# Sequence changes in a helical minibinder against a bacterial UPF0125 protein

The binder covers a patch of β-strands and adjoining loops on the bacterial UPF0125 protein SAMN05216387_10269, where nonpolar side chains lie among acidic and basic ones. The second helix of this 65-residue minibinder crosses the strands, while the first mainly meets the loops.

Target sequence: METRDPAIQIEVVYALPDHQVMRQLRLPPGATAEQAVNLSGINHLFPQIDLSRHKLGIFGKLVKPDRTLREGDRVEIYRPLILDPKDNRRKRARLQRGASITTTVPDGR

Starting binder sequence: SNEETYEELAGEVMRAYRKIRKAISGETDASPRELRNLIIAYKIGVKQLELFLEAVEEAEEAANQ

Folding the sequences together gives this model.
């Protein structure tokens, strides 16, 4: 400061199943999405956040961590996508036919 | 399983939508800031669901080669 405002206003969001944590930052021009995440303190609240696994977005568009930010950007931290490779074929078949036929063993009570 | 993950992500989107609807109708007290945050959560939930479905679709195409 700088005697007034920081150069750009940035928001960082991490969304969980039923709530979200949002932090507002003032950063110098040239700050990156990764720097915003690190400076937000959200990673102290959620130590599991790891940018090699958590993709980032700005207003719903994926960005790389080195993306230079602009005034008013909202950096969004997405949860890791975990696929079940065996389950992919079963899920696709069910979506096409709308039935769960062979993807699980019947409950043999 | 991918089906369970899809249902969890879809459920998150539906819950966020319902909270928004209730706040707008006056059923719940939500400040403008709280309503904005619900809308942002809804948008992020939709993005996460979109990313998951794209990943499933790509994996299914690769498995069918």

All structures and binding outcomes here are computed predictions, not measurements. Each step modifies the working design, the best binder up to that point.

## Step 1

The predicted interaction with the target suffers greatly under Asn2Lys + Glu12Trp + Glu60Tyr. In helix 1, Asn2 hydrogen-bonds to target Asp84, Asp87 and Asn88, and Glu12 forms a salt bridge with target Arg79. Lys2 and Tyr60 find no lasting partner, neutral Trp12 offers only packing, and the binder shifts. The lost polar links probably contribute.

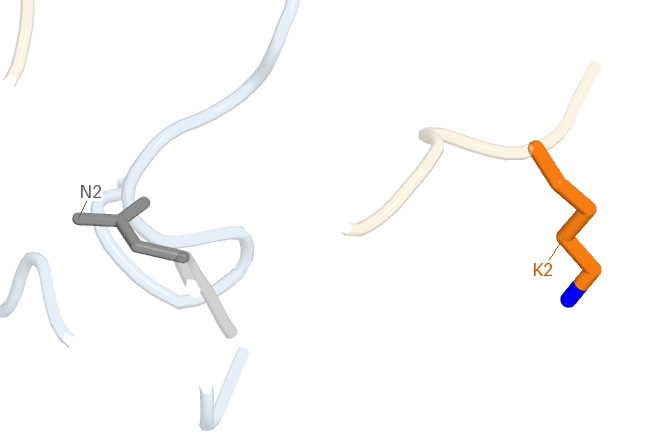
Asn2Lys has no target residue near enough to draw; close-ups show old side chains in gray, new ones in orange and target residues in blue. Throughout, dashed lines are the polar contacts of just the one model drawn; the text goes by what most predictions agree on, which may be fewer bonds.

## Step 2

The binder carrying Glu3Ala + Lys19Arg + Ile44Leu + Ala55Met falls far below the working design in predicted binding. Ile44, midway along helix 2, sits against target Val13, Ala15, Glu76 and Tyr78, while Glu3 pairs with target Arg94. The variant cannot be placed reliably, so a poor fit of leucine's different branching is only one possibility.

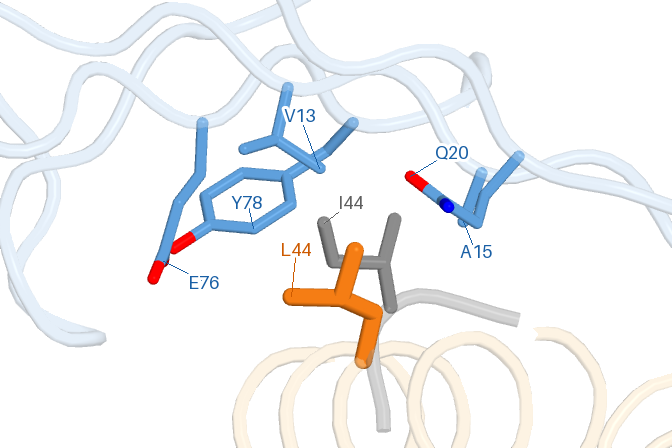
Ile44Leu is shown with target Val13, Ala15, Glu76 and Tyr78.

## Step 3

With Arg36Gly + Ile40Tyr + Glu60Gln in place, the binder is predicted to underperform the working design by far. The changes remove the charge that pairs with target Glu11 and put a large ring where Ile40 meets target Arg74. Glycine may also destabilize helix 2. No dependable binding arrangement emerges.

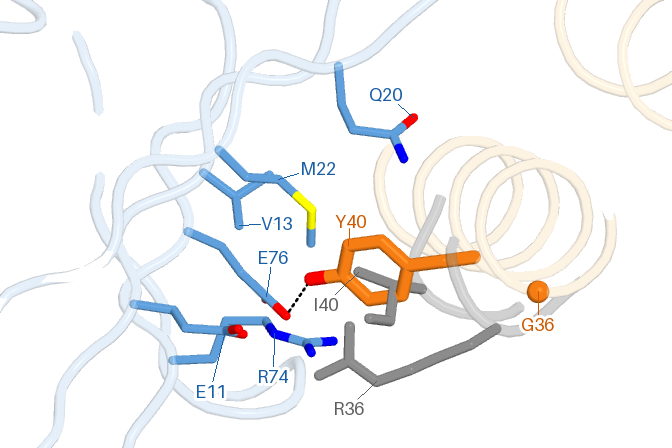
Ile40Tyr and Arg36Gly appear with target Glu11, Val13, Met22 and Arg74.

## Step 4

Against the working design, Glu12Leu + Lys47Gln + Glu57Gln ranks far lower for predicted binding. Leucine cannot keep the salt bridge to target Arg79, and glutamine may be too short to reach the target Gly60 backbone as Lys47 does. Both are inferences, because the variant's placement is uncertain.

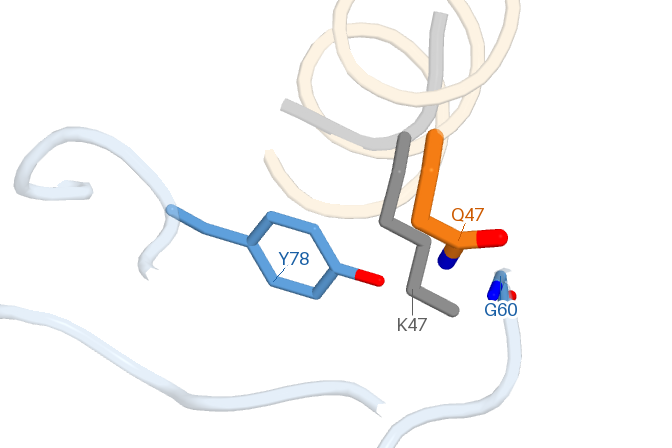
Lys47Gln is shown with target Gly60 and Tyr78.

## Step 5

The modelled interaction suffers severely with Ile40Tyr + Phe52Trp + Glu57Trp + Glu60Trp. In the working design, Phe52 rests against target Leu81 and Leu83, and Glu60 against target Asn88 and Arg92. Four bulkier aromatic residues may crowd helix 2, although no reliable complex is available to confirm this.

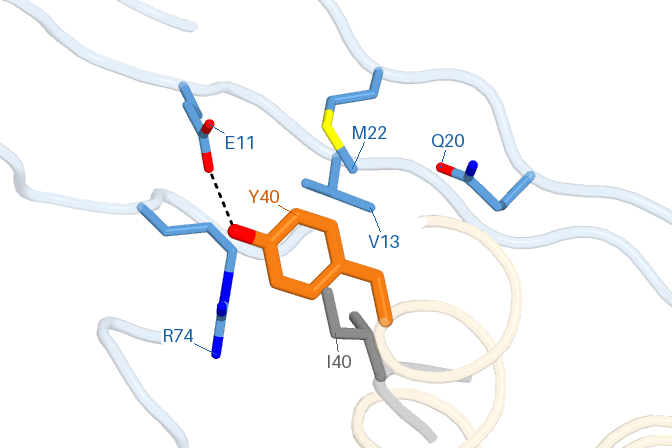
Ile40Tyr appears with target Val13, Met22 and Arg74.

## Step 6

The binder carrying Ala23Val + Ile44Val + Gln48Glu + Ala59Leu underperforms the working design in predicted binding. Glu48 adds a salt bridge to target Arg79 and Leu59 reaches target Leu83, but Val44 loses target Val13 and Ala15. Binder Asn2 also gives up hydrogen bonds to target Asp84 and Asp87. The decline cannot be assigned to one change.

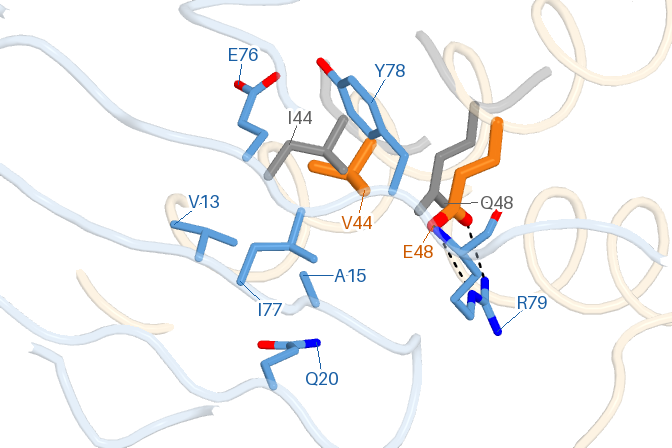
Ile44Val and Gln48Glu are shown with target Val13, Ala15, Tyr78 and Arg79.

## Step 7

With Lys19Gly + Ala59Ile + Asn64His in place, the binder is expected to roughly match the working design. All three original residues only graze the target. Ile59 gains contact with target Leu83 and Pro85, while Gly19 and His64 have no stable partners. These peripheral positions seem tolerant, but the changes are not kept.

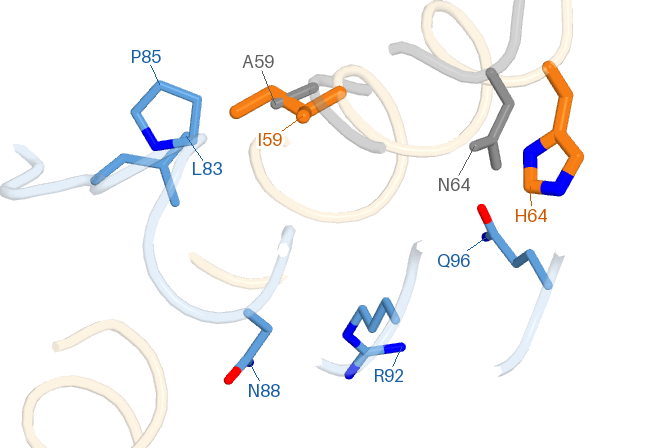
Ala59Ile and Asn64His appear with target Leu83, Pro85, Asn88 and Arg92.

## Step 8

Benchmarked against the working design, Asn2Asp + Leu9His + Ile44Arg ranks far lower for computed binding. Asp2 brings negative charge to a position beside target Asp84 and Asp87, and Arg44 brings a long, charged side chain to a largely nonpolar site. Either could be disruptive, though the variant's own contacts are unresolved.

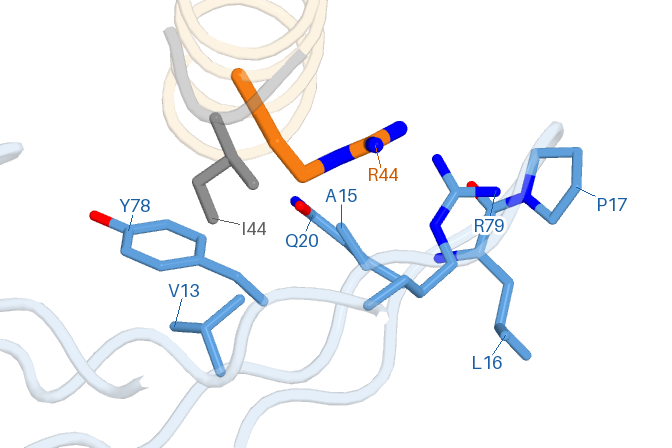
Ile44Arg is overlaid on the earlier complex with target Val13, Ala15, Tyr78 and Arg79.

## Step 9

The predicted interaction deteriorates sharply with Asn2His + Arg36His + Asn37Trp + Ala41Lys. His2 loses asparagine's hydrogen bonds, and His36 loses the salt bridge to target Glu11. In a shifted complex, Trp37 covers target Val13, Gln20 and Met22, and Lys41 bonds to the backbone of target Leu16 and Pro17, apparently without compensating.

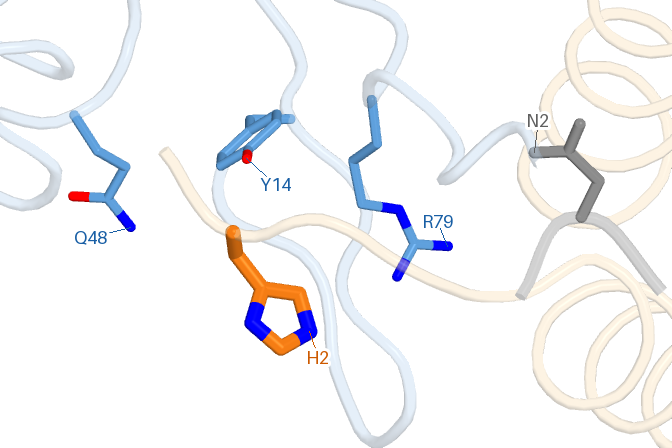
Asn2His is overlaid on the new complex with target Tyr14, Gln48 and Arg79.

## Step 10

The binder carrying Ile40Arg + Leu51Lys + Ala55Gln trails the working design by far in predicted binding. Three nonpolar residues become charged or polar: position 40 faces target Arg74, position 51 target Leu62 and Tyr78, and position 55 target Leu83. Charge repulsion and lost hydrophobic packing are plausible causes, but the variant has no well-defined placement.

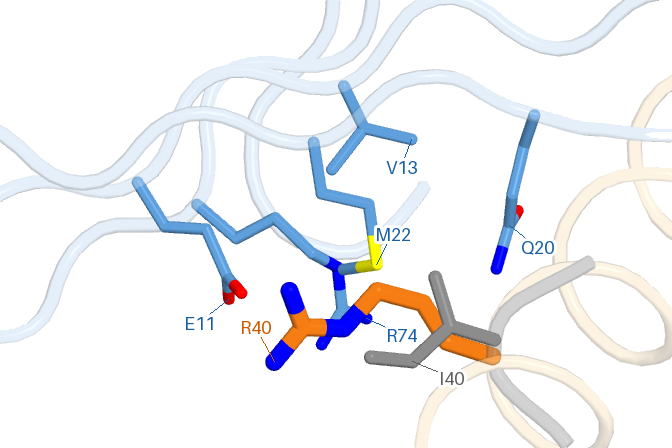
Ile40Arg is overlaid on the earlier complex with target Glu11, Met22 and Arg74.

## Step 11

With Tyr6Trp + Arg36Asn + Glu60Gln in place, the binder is predicted to underperform the working design. All three positions disengage: 6 from target Lys91, 36 from target Glu11, and 60 from target Asn88 and Arg92. Binder Lys43 no longer lies near the like-charged target Arg74, but any relief seems insufficient to offset these losses.

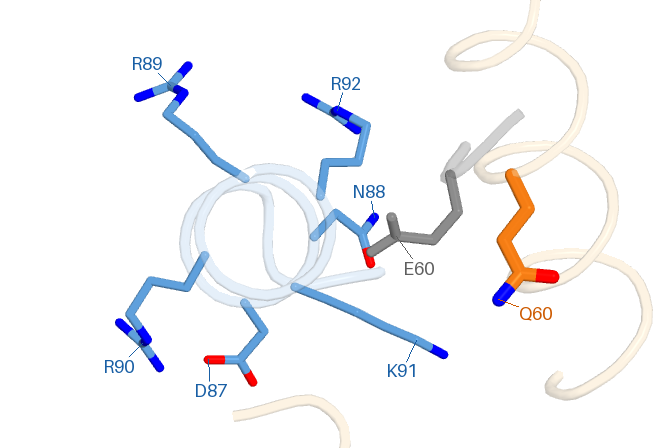
Glu60Gln appears with target Asn88, Lys91 and Arg92.

## Step 12

Relative to the working design, Asn2Tyr + Ile40Thr + Lys47Met + Gln48Asn ranks far lower for predicted binding. Tyr2 keeps a hydrogen bond to target Asn88 but loses those to Asp84 and Asp87. Met47 retains lysine's packing yet cannot donate a hydrogen bond to target Gly60. The binder shifts, and these losses may outweigh a new bond from Thr40 to target Arg74.

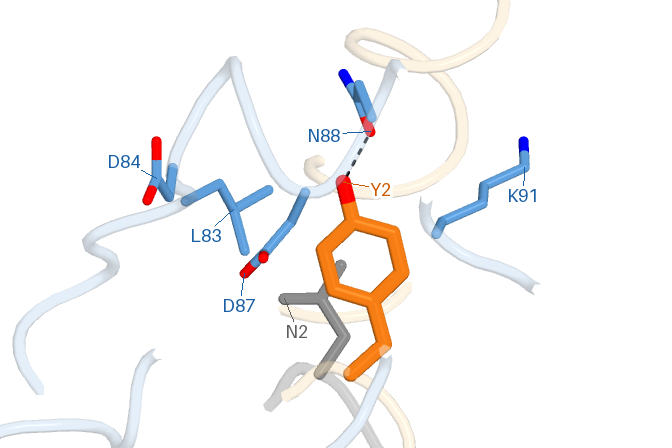
Asn2Tyr is overlaid on the new complex with target Leu83, Asp84, Asp87 and Asn88.

## Step 13

The computed interaction suffers heavily under Leu51Phe + Phe52Ile + Ala55Arg. The original residues cover a hydrophobic stretch formed by target Leu62, Tyr78, Leu81 and Leu83. Reshaping two and adding a charge at the third may spoil that fit, and the variant settles into no convincing position.

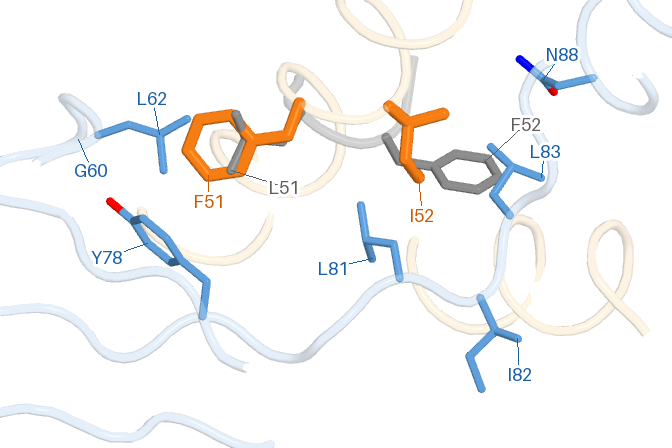
Leu51Phe and Phe52Ile are shown with target Leu62, Tyr78, Leu81 and Leu83.

## Step 14

The binder carrying Thr5Glu + Gly45Leu + Leu51Met outperforms the working design in predicted binding. Glu5 meets target Ile82 more fully than threonine does, and flexible Met51 keeps contact with target Leu62 and Tyr78. Leu45 only brushes the target, but replacing glycine may steady helix 2. Elsewhere, binder Lys19 bonds to the target Asp18 backbone and Ile40 reaches target Val13, while two hydrogen bonds to target Gln20 disappear. The benefit belongs to the set, and all three changes are carried forward.

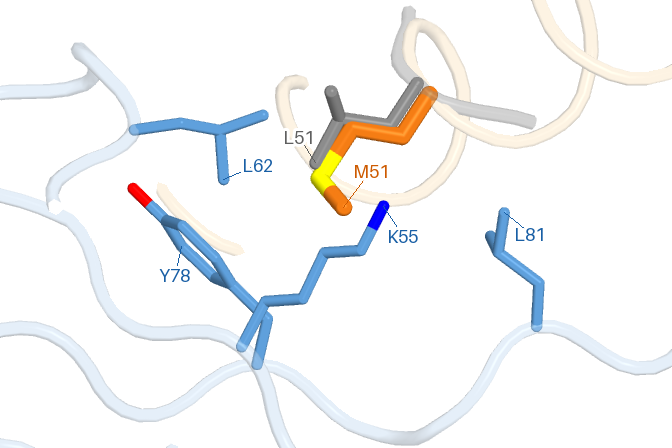
Leu51Met appears with target Lys55, Leu62, Tyr78 and Leu81.

## Step 15

With Tyr6Phe + Arg33Glu + Leu45Ala + Lys47Arg in place, the binder is predicted to be about level with the new working design. Arg47 reproduces lysine's hydrogen bond to target Gly60 and its packing against target Tyr78. Ala45 gives up leucine's light contacts, suggesting that bulk there is dispensable. The changes are not adopted.

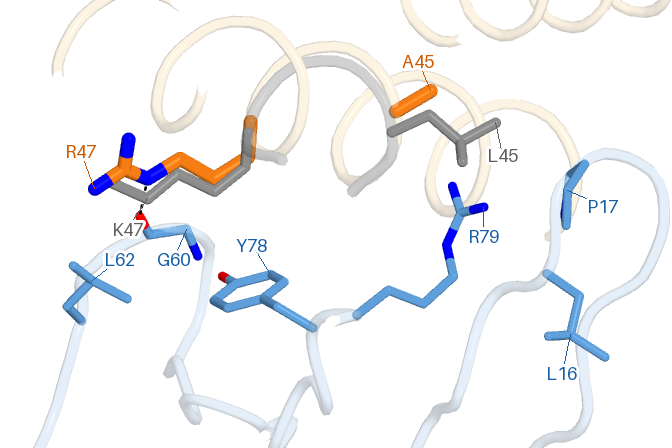
Lys47Arg and Leu45Ala are shown with target Pro17, Gly60, Tyr78 and Arg79.

## Step 16

Compared with the working design, Lys19Gln + Arg36Ser + Ala41Leu + Lys47Leu ranks far lower for modelled binding. Replacing the three basic residues removes their polar links to target Asp18, Glu11 and Gly60, respectively. Leu41 lies against target His19 and Gln20, but binder Ile40 loses target Val13 and Met22. Both polar bonding and strand coverage therefore seem to erode.

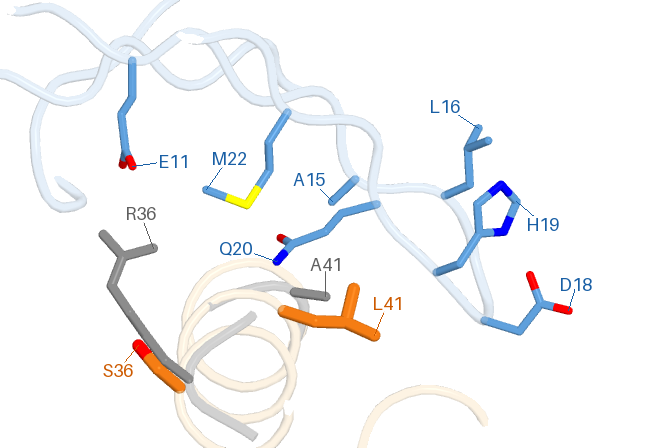
Ala41Leu and Arg36Ser appear with target Glu11, His19, Gln20 and Met22.

## Step 17

The predicted interaction weakens greatly with Glu3Phe + Asn37Tyr + Ile40Val + Phe52Leu. Val40 keeps isoleucine's partners, and Tyr37 adds a hydrogen bond to target Gln24. Position 52 moves from target Leu83 to Leu81, and binder Val56 also loses target Leu83. These modest differences do not readily explain so large a drop.

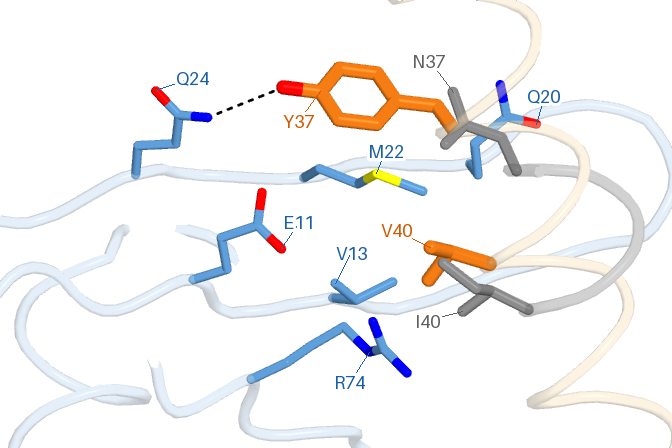
Ile40Val and Asn37Tyr are shown with target Val13, Met22, Gln24 and Arg74.

## Step 18

The binder carrying Leu38Gln + Ala41Gly + Ile44Val + Gln48Glu surpasses the working design in predicted binding. Glu48 keeps glutamine's hydrogen bond to the target Arg79 backbone and adds a salt bridge to its side chain. Val44 loses target Val13 but retains Ala15, which binder Leu45 now also contacts. Gln38 and Gly41 only skim the target. All four changes are kept.

Ile44Val + Gln48Glu also occurs in the lower-ranked variant of step 6, so the outcome appears to depend on the accompanying residues.

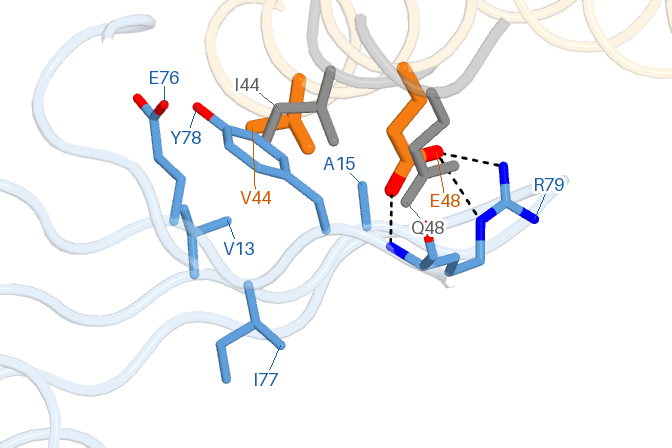
Ile44Val and Gln48Glu appear with target Ala15, Glu76, Tyr78 and Arg79.

## Final design

The best design overall combines steps 14 and 18: Thr5Glu + Leu38Gln + Ala41Gly + Ile44Val + Gly45Leu + Gln48Glu + Leu51Met. It ranks far above the start for predicted binding, and its interface is modelled with confidence.

Final binder sequence: SNEEEYEELAGEVMRAYRKIRKAISGETDASPRELRNQIIGYKVLVKELEMFLEAVEEAEEAANQ

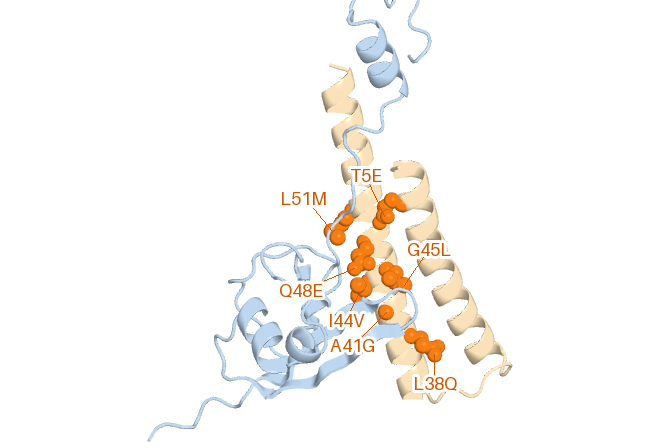
The final complex shows the target in pale blue, the binder in pale orange and side chains that differ from the start as orange spheres.

## What the target wants from a binder

Because every step combines changes, preferences at single positions are inferences. The predictions favor a nonpolar face on helix 2: Ile40 against target Val13 and Met22, valine or isoleucine at 44 against target Ala15 and Tyr78, and methionine or leucine at 51 against target Leu62. Binder Phe52, Ala55 and Val56 extend this face over target Leu83.

Around it, they favor matched polar partners. Binder Asn2 hydrogen-bonds to target Asp84 and Asp87, Glu12 and Glu48 pair with target Arg79, Arg15 with target Asp18, and Arg36 with target Glu11. Position 47 suits a long hydrogen-bond donor, lysine or arginine, that reaches the target Gly60 backbone.

The predictions disfavor variants that replace binder Asn2, Glu12, Arg36, Ile40 or Phe52, remove the basic side chain at 47, or put positive charge into the nonpolar face at 40, 44, 51 or 55.